# Reading a minibinder's interface with a nematode C-type lectin domain

A tyrosine juts from a helix of the target, a C-type lectin domain-containing protein from Acrobeloides nanus, and offers its ring to a helical minibinder of 63 residues. No experiment was performed, so the structures and all effects on binding described here are a model's predictions.

Target sequence: MFPLLLLPFIFSLSYSCPNGTFSSSLNTSICYTVLEGAAGKHSWYDGEALCQVQFNGHLASVPNAFLNNFLNGYLDATQSKTHYWIGGTTTTASNASWTWTDGTPFTYTNWEFGDPGTGPYYCTYLEVPEALWGSPYCSYSSSSYAFLCEFLNTNN

Starting binder: MEYTRAEILQILASVILKGIDDEQIDKDLERIRKKIFAAGASDDVDYSEEEKAAIERLAEAAQ

The two are predicted to dock like this:
Amino acid sequence: MFPLLLLPFIFSLSYSCPNGTFSSSLNTSICYTVLEGAAGKHSWYDGEALCQVQFNGHLASVPNAFLNNFLNGYLDATQSKTHYWIGGTTTTASNASWTWTDGTPFTYTNWEFGDPGTGPYYCTYLEVPEALWGSPYCSYSSSSYAFLCEFLNTNN
Amino acid sequence: MEYTRAEILQILASVILKGIDDEQIDKDLERIRKKIFAAGASDDVDYSEEEKAAIERLAEAAQ
């Protein structure tokens, strides 16, 4: 028996995200991960479905500039895609207003010039490394797009 | 219809992960994913007979 038997207990108090996922120092109760769709399955709808099914989560909300900059920097350093679907959408609100799929208030924005789109069926991506948001139709699908999922860190 | 929201999402995810390239399945996927997310988290979505048939085709493809 190693004298380090308490290490598993200490580790489970650390609130670390599962291997292959990451957290922000702003809120360590939320983990993030990047998913990719199979050929022809790169739309916002595809990403939201996978985030919900695989992680019981959502496409990520980005409620402030600190998180926006953190996600952009992390993705730039670790990933090769330039576009990451995030959870902003006009598809769920009856008045086609912008909402985050996780219910976070949609107050902070970082739109690229000429965005956002107005009307139903628009969705958001984060463009890396520019840290700016675009708003194409939710059904747009291109292999240059990946999915940024968020999910709660349950700490096992 | 006999599928819950959670079961429909599982069906969609399986089709997505398998990357099924079939014209009818692509139309069914587009129709159902658009409807399920427009309804938010509601389990009380009223599917038409054509939408129910689309869900069944997706379920068969997901197996």

That tyrosine is Tyr45. In the starting model, the binder's first helix set Ala13 against target Val53, Leu17 against Leu50, and Ile16 against Lys41, Asp46 and Leu50, while Arg5 hydrogen-bonded to Gln52. The second helix brought Arg33, Lys34 and Phe37 to target Tyr45. Binder Ile20, Asp26 and Leu29 gathered around target Lys41.

Each variant was made from the running best, initially the starting design, and compared with it.

## The binder's helical face

Swapping in A38Q was predicted to leave the binder with a weaker hold on the target. Binder Ala38, in the second helix, had only grazed target Thr91 and Thr92. With glutamine there, the model could not place the binder reliably. The longer side chain may have been hard to accommodate beside that loop, and the mutation was dropped.

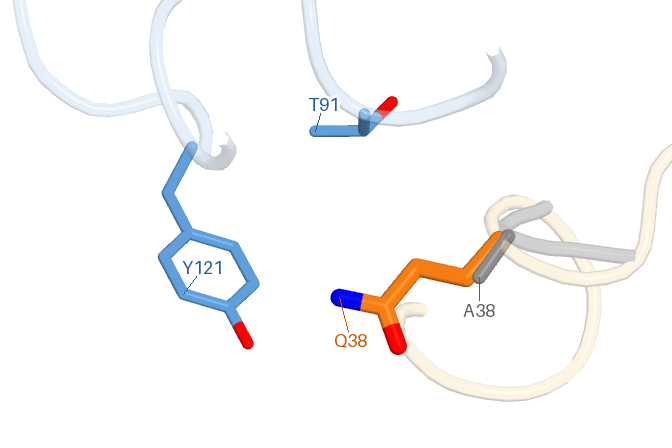
A38Q near target Thr91 and Tyr121, with the old side chain in gray, the new one in orange and the target's residues in blue. Each close-up shows one of several predicted models, with close polar atoms joined by dashes; the text counts only contacts that most of the models share.

L17H, compared with the running best, was predicted to reduce affinity sharply. Binder Leu17 had rested against target Leu50, a simple pairing of hydrophobic side chains, and the histidine variant gave no trustworthy complex. A polar ring was probably a poor partner for a leucine that offers it no side-chain hydrogen bonds. Leu17 stayed.

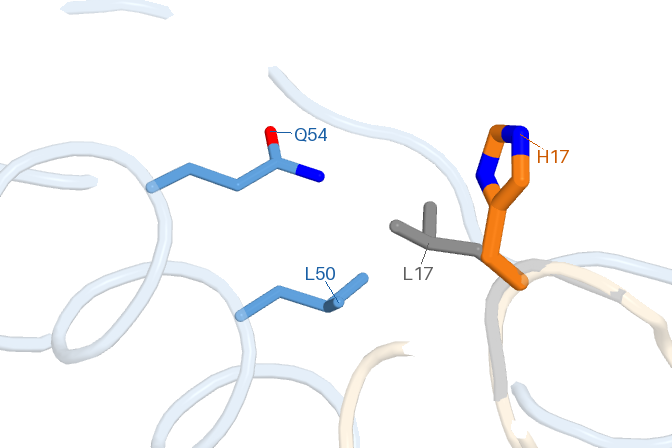
L17H with target Leu50 and Gln54.

Introduced into this binder, I16L was a large setback for predicted binding. Binder Ile16 had nestled among target Lys41, Asp46 and Leu50, but with leucine the binding arrangement became uncertain. The two residues are isomers, with isoleucine branching one carbon closer to the backbone, which suggests that shape mattered here beyond hydrophobicity. The starting design remained the running best.

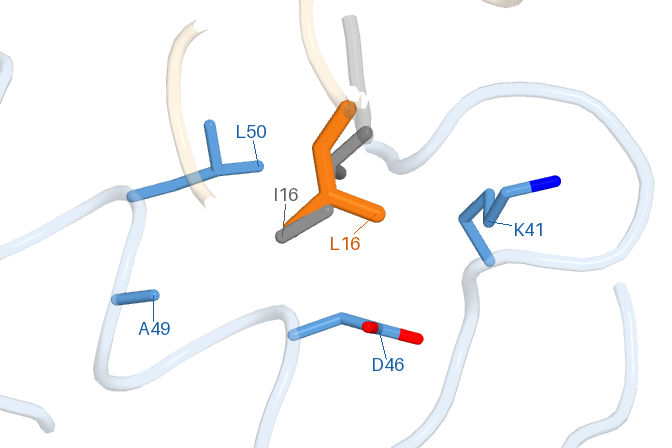
I16L among target Lys41, Asp46, Ala49 and Leu50.

## The loops and the rim

Swapping in A41D made for a stronger binder in the prediction. Binder Ala41, in the loop after the second helix, had no consistent contact with the target, whereas aspartate brushed target Gln52 and His58. Nearby, the backbone of binder Phe37 gained a hydrogen bond to target Thr92. Aspartate suits a polar rim and may have settled the end of the helix, though its own contacts were too faint to explain much. This variant became the running best.

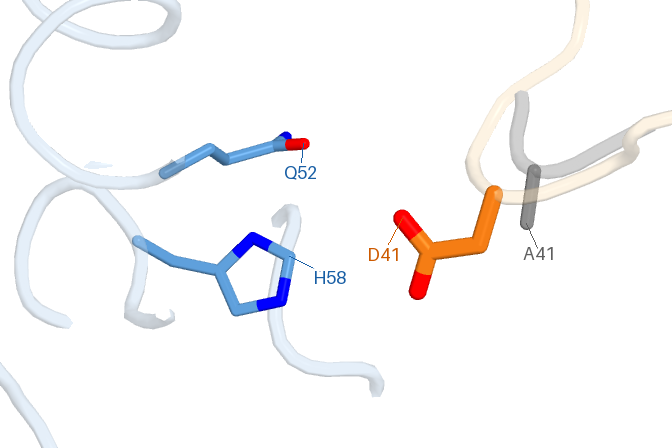
A41D beside target Gln52 and His58.

G19E, compared with that design, was predicted to enhance affinity. Binder Gly19, in the loop between the first two helices, had lightly touched target Ala38, Ala39 and Lys41, and glutamate skimmed only the alanines. Binder Ile16 gained a backbone-to-backbone hydrogen bond with target Ala38, while target Lys41 lost its hydrogen bond to the binder's Ile20 backbone and its salt bridge to Asp26.

Glycine is unusually flexible, so replacing it may have steadied the loop in a different fit. The mutation was carried forward, making A41D+G19E the running best.

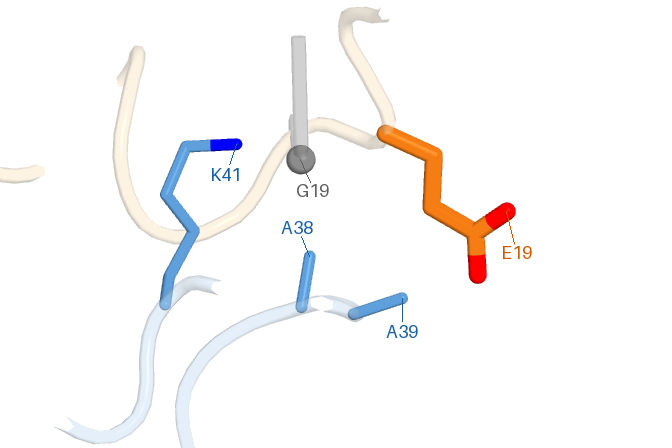
G19E alongside target Ala38, Ala39 and Lys41.

Introduced next, K27R was a neutral change for predicted binding. Neither lysine nor arginine at this position in the binder's second helix kept in touch with the target, although binder Arg33 gained some packing against target Asp46. Exchanging one positive side chain for another away from the interface would be expected to matter little. Lys27 was retained.

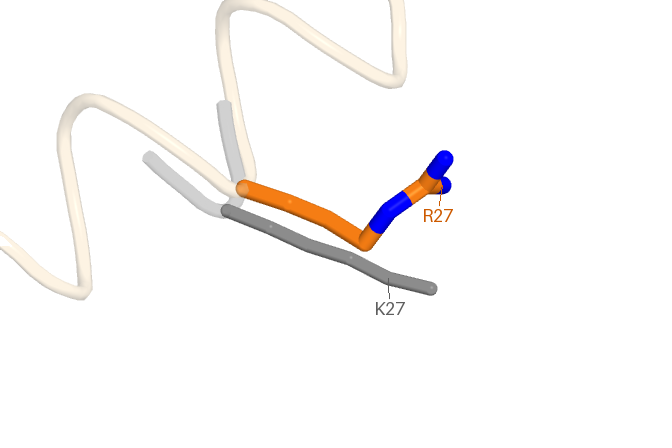
K27R, with no target residue near enough to be drawn.

## Along the target's helix

Swapping in A13S was expected to leave the binder a weaker partner for the target. Alanine and serine both sat against target Val53, so the contacts alone did not explain the loss. Serine may have paid for bringing a hydroxyl up to a hydrophobic side chain, and it is also less inclined than alanine to form a helix. The binder kept Ala13.

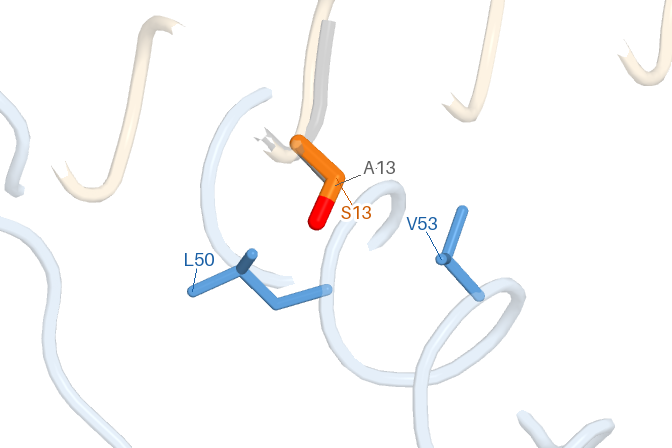
A13S facing target Leu50 and Val53.

F37L, set against the running best, was predicted to reduce affinity. Binder Phe37 had spread across target Tyr45, Glu48 and Ala49. Leucine still met Tyr45 and Glu48 but no longer reached Ala49, and the backbone hydrogen bond to target Thr92 disappeared. The smaller side chain apparently covered this surface less well than a broad, flat ring, and it was not adopted.

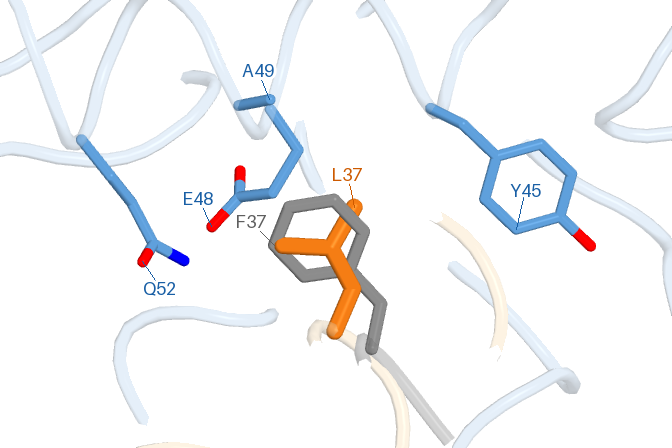
F37L with target Tyr45, Glu48, Ala49 and Gln52.

Introduced at the same position, F37Q was a severe setback for modelled binding. In place of the ring's packing across target Tyr45, Glu48 and Ala49, no dependable arrangement emerged. Leucine had given up the ring but remained hydrophobic, while glutamine gave up both properties. The graded losses suggest that this patch favored a large nonpolar surface, and Phe37 stayed.

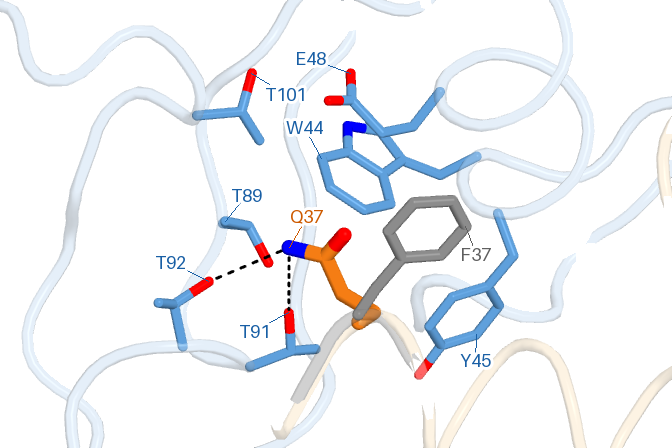
F37Q near target Trp44, Tyr45, Glu48, Thr91 and Thr92.

## Around the target's Lys41 and Asp46

Swapping in L29G left a much weaker binder in the prediction. Binder Leu29 had leaned on target Lys41, whose long hydrocarbon stem can serve as a packing surface, and glycine made no lasting contact. Binder Asp26 regained its salt bridge to Lys41 and Arg33 packed against target Asp46, while Lys34 lost target Tyr121. Removing the side chain probably left a gap and loosened the second helix. The variant was set aside.

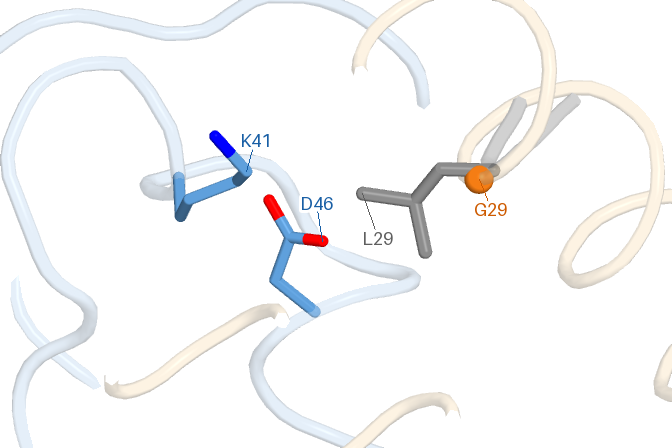
L29G beside target Lys41 and Asp46.

L29I, compared with the running best, was also predicted to reduce affinity greatly. Where leucine had met target Lys41, isoleucine left the model unsure how the proteins fitted together. Size and hydrophobicity were preserved, so the likely difficulty was branching next to the backbone, which changes the side chain's shape and is less comfortable in a helix. Leucine was kept.

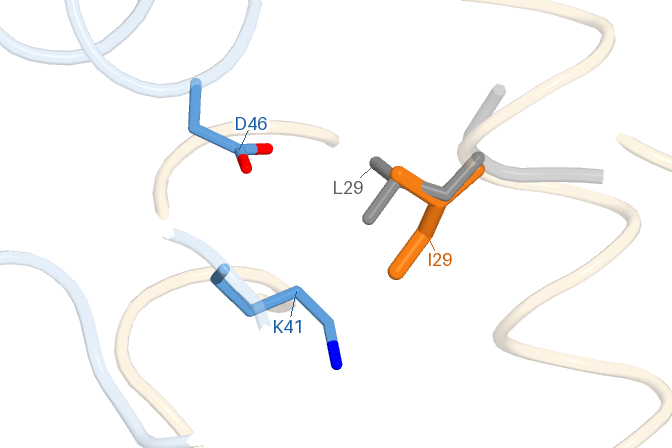
L29I with target Lys41 and Asp46.

Introduced into this binder, L29Y was a major setback for computed binding. Tyrosine kept leucine's contact with target Lys41, added packing and a hydrogen bond to Asp46, and came with the return of the salt bridge from binder Asp26 to Lys41. However, binder Arg33 lost its salt bridge to Asp46, and Lys34 lost both target Tyr45 and Tyr121.

The bulky ring seems to have made its contacts at its neighbors' expense, a reason to inspect the whole interface after any mutation. It was not carried forward.

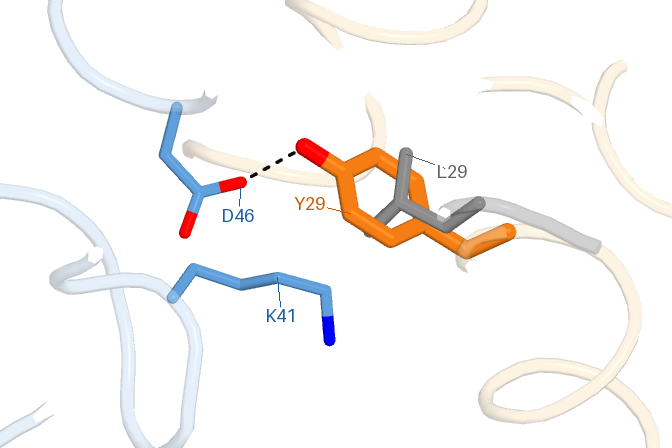
L29Y against target Lys41 and Asp46.

Swapping in I16P was predicted to leave the binder far weaker at binding the target. In the running best, binder Ile16 both packed among target Lys41, Asp46 and Leu50 and joined its backbone to that of target Ala38. The proline variant had no credible placement. Proline lacks a backbone amide hydrogen and distorts helices, so it may have spoiled the local backbone as well as the side-chain fit. Ile16 was retained.

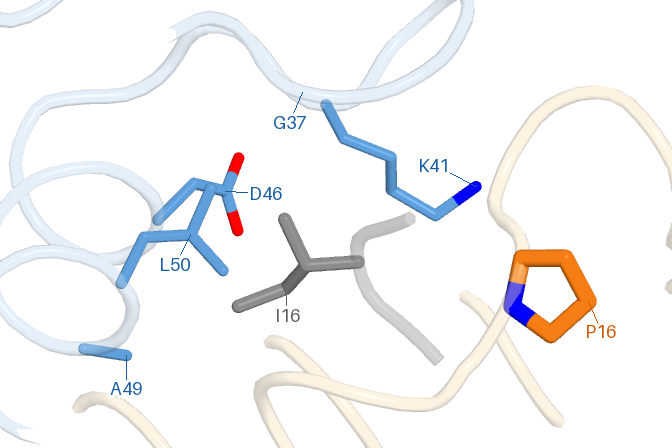
I16P laid onto the earlier design's pose, with target Gly37, Lys41, Asp46, Ala49 and Leu50.

I16H, relative to the running best, was predicted to cut affinity steeply. The model could not settle on a complex, leaving nothing reliable to compare with isoleucine's packing and backbone bond. Although target Lys41 and Asp46 carry charges, a flat, polar ring was presumably the wrong shape and chemistry for the space between them and Leu50. It too was dropped.

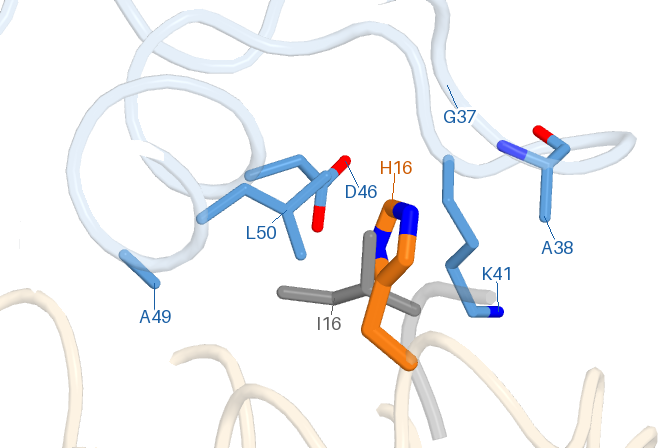
I16H among target Ala38, Lys41, Asp46 and Leu50.

Introduced again, now on top of A41D+G19E, I16L was a large setback for predicted binding. Once more, isoleucine's contacts with target Lys41, Asp46 and Leu50 gave way to an uncertain complex. The loop mutations had not made leucine acceptable, which strengthened the inference that this spot favored isoleucine's particular shape. The running best was unchanged.

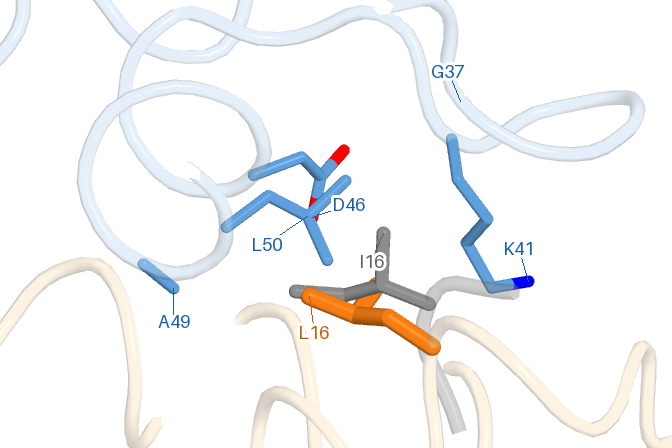
I16L in the A41D+G19E binder, with target Gly37, Lys41, Asp46, Ala49 and Leu50.

Swapping in L29K was expected to produce a far weaker binder. Leucine's packing against target Lys41 was replaced by no convincing arrangement. Lysine would bring a positive charge close to another, although target Asp46 was also near. Repulsion could not explain the glycine, isoleucine and tyrosine results, so the broader inference was a close fit to leucine, which stayed.

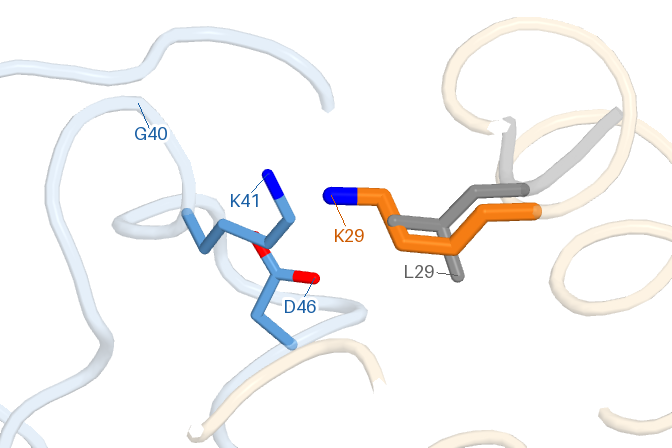
L29K near target Gly40, Lys41 and Asp46.

## From the target's Ala38 loop to Tyr45

E19I, compared with the running best, was predicted to preserve affinity. Binder Glu19 had skimmed target Ala38 and Ala39, and isoleucine skimmed only Ala38. Binder Arg33 gained packing against target Asp46, while Phe37 lost its backbone bond to target Thr92. Since such different side chains performed alike, the earlier gain probably owed more to replacing glycine than to adding a charge. Glu19 was kept.

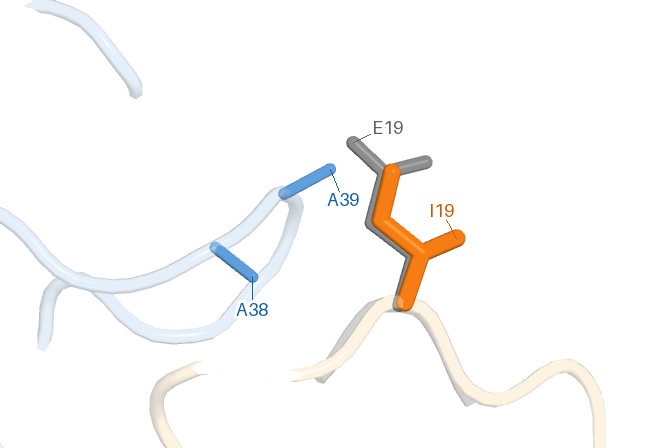
E19I beside target Ala38 and Ala39.

Introduced into this binder, R33Q was a large improvement for predicted binding. Binder Arg33 had lain against target Tyr45, hydrogen-bonded to Ser43 and formed a salt bridge with Asp46. Glutamine kept the Tyr45 packing and hydrogen-bonded to Asp46, giving up Ser43. Target Lys41 recovered its bonds to the binder's Ile20 backbone and Asp26, while binder Lys34 lost target Tyr121.

The shorter, neutral side chain may have let the binder seat more comfortably while still offering Asp46 a partner. A salt bridge is not automatically better than a hydrogen bond, since charged groups are costly to take out of water. This variant became the running best.

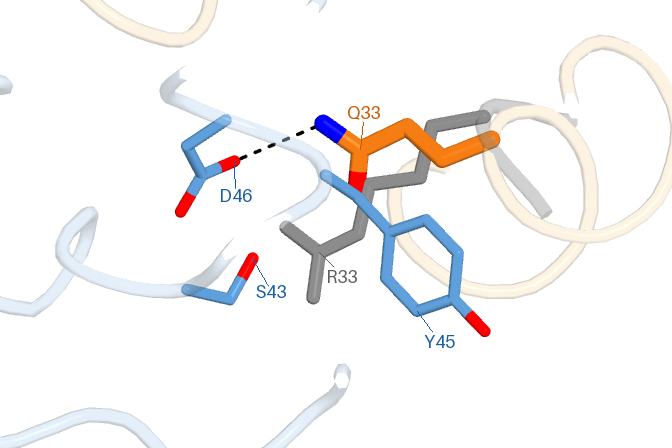
R33Q with target Ser43, Tyr45 and Asp46.

## What this target wants

The best design overall carried A41D+G19E+R33Q. It was predicted to bind far better than the start, and its interface was modelled with confidence.

Final binder: MEYTRAEILQILASVILKEIDDEQIDKDLERIQKKIFAAGDSDDVDYSEEEKAAIERLAEAAQ

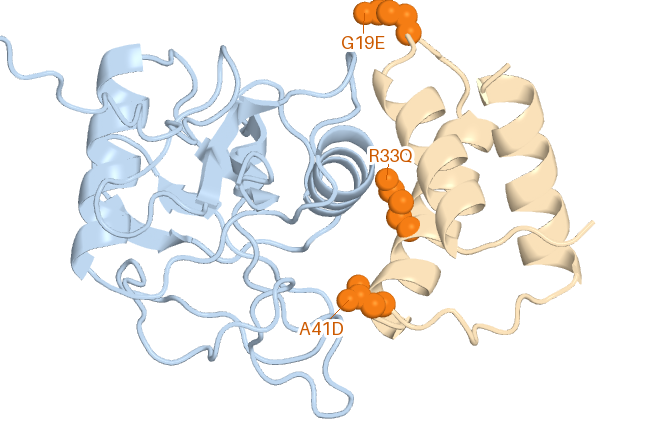
The whole final complex, with the target in pale blue, the binder in pale orange and the side chains that differ from the start as orange spheres.

The predictions favored closely fitted hydrophobic side chains at the heart of the interface: binder Ala13 on target Val53, Leu17 on Leu50, Ile16 by Asp46 and Leu50, Leu29 along Lys41, and the Phe37 ring across Tyr45, Glu48 and Ala49. At binder position 33 they preferred glutamine to arginine for meeting target Tyr45 and Asp46.

At the rim, they favored aspartate over alanine at binder position 41, and glutamate at 19, where isoleucine did about as well. Binder Arg5, Ile20, Asp26 and Lys34 also contacted the target, but were never varied.

The predictions argued against polar replacements at binder positions 13, 16, 17, 29 and 37, a smaller side chain at 37, and glutamine at 38. They also disfavored proline at 16, glycine or tyrosine at 29, and even the exchange of leucine and isoleucine at either position, where the modelled fit appeared to depend on exact shape.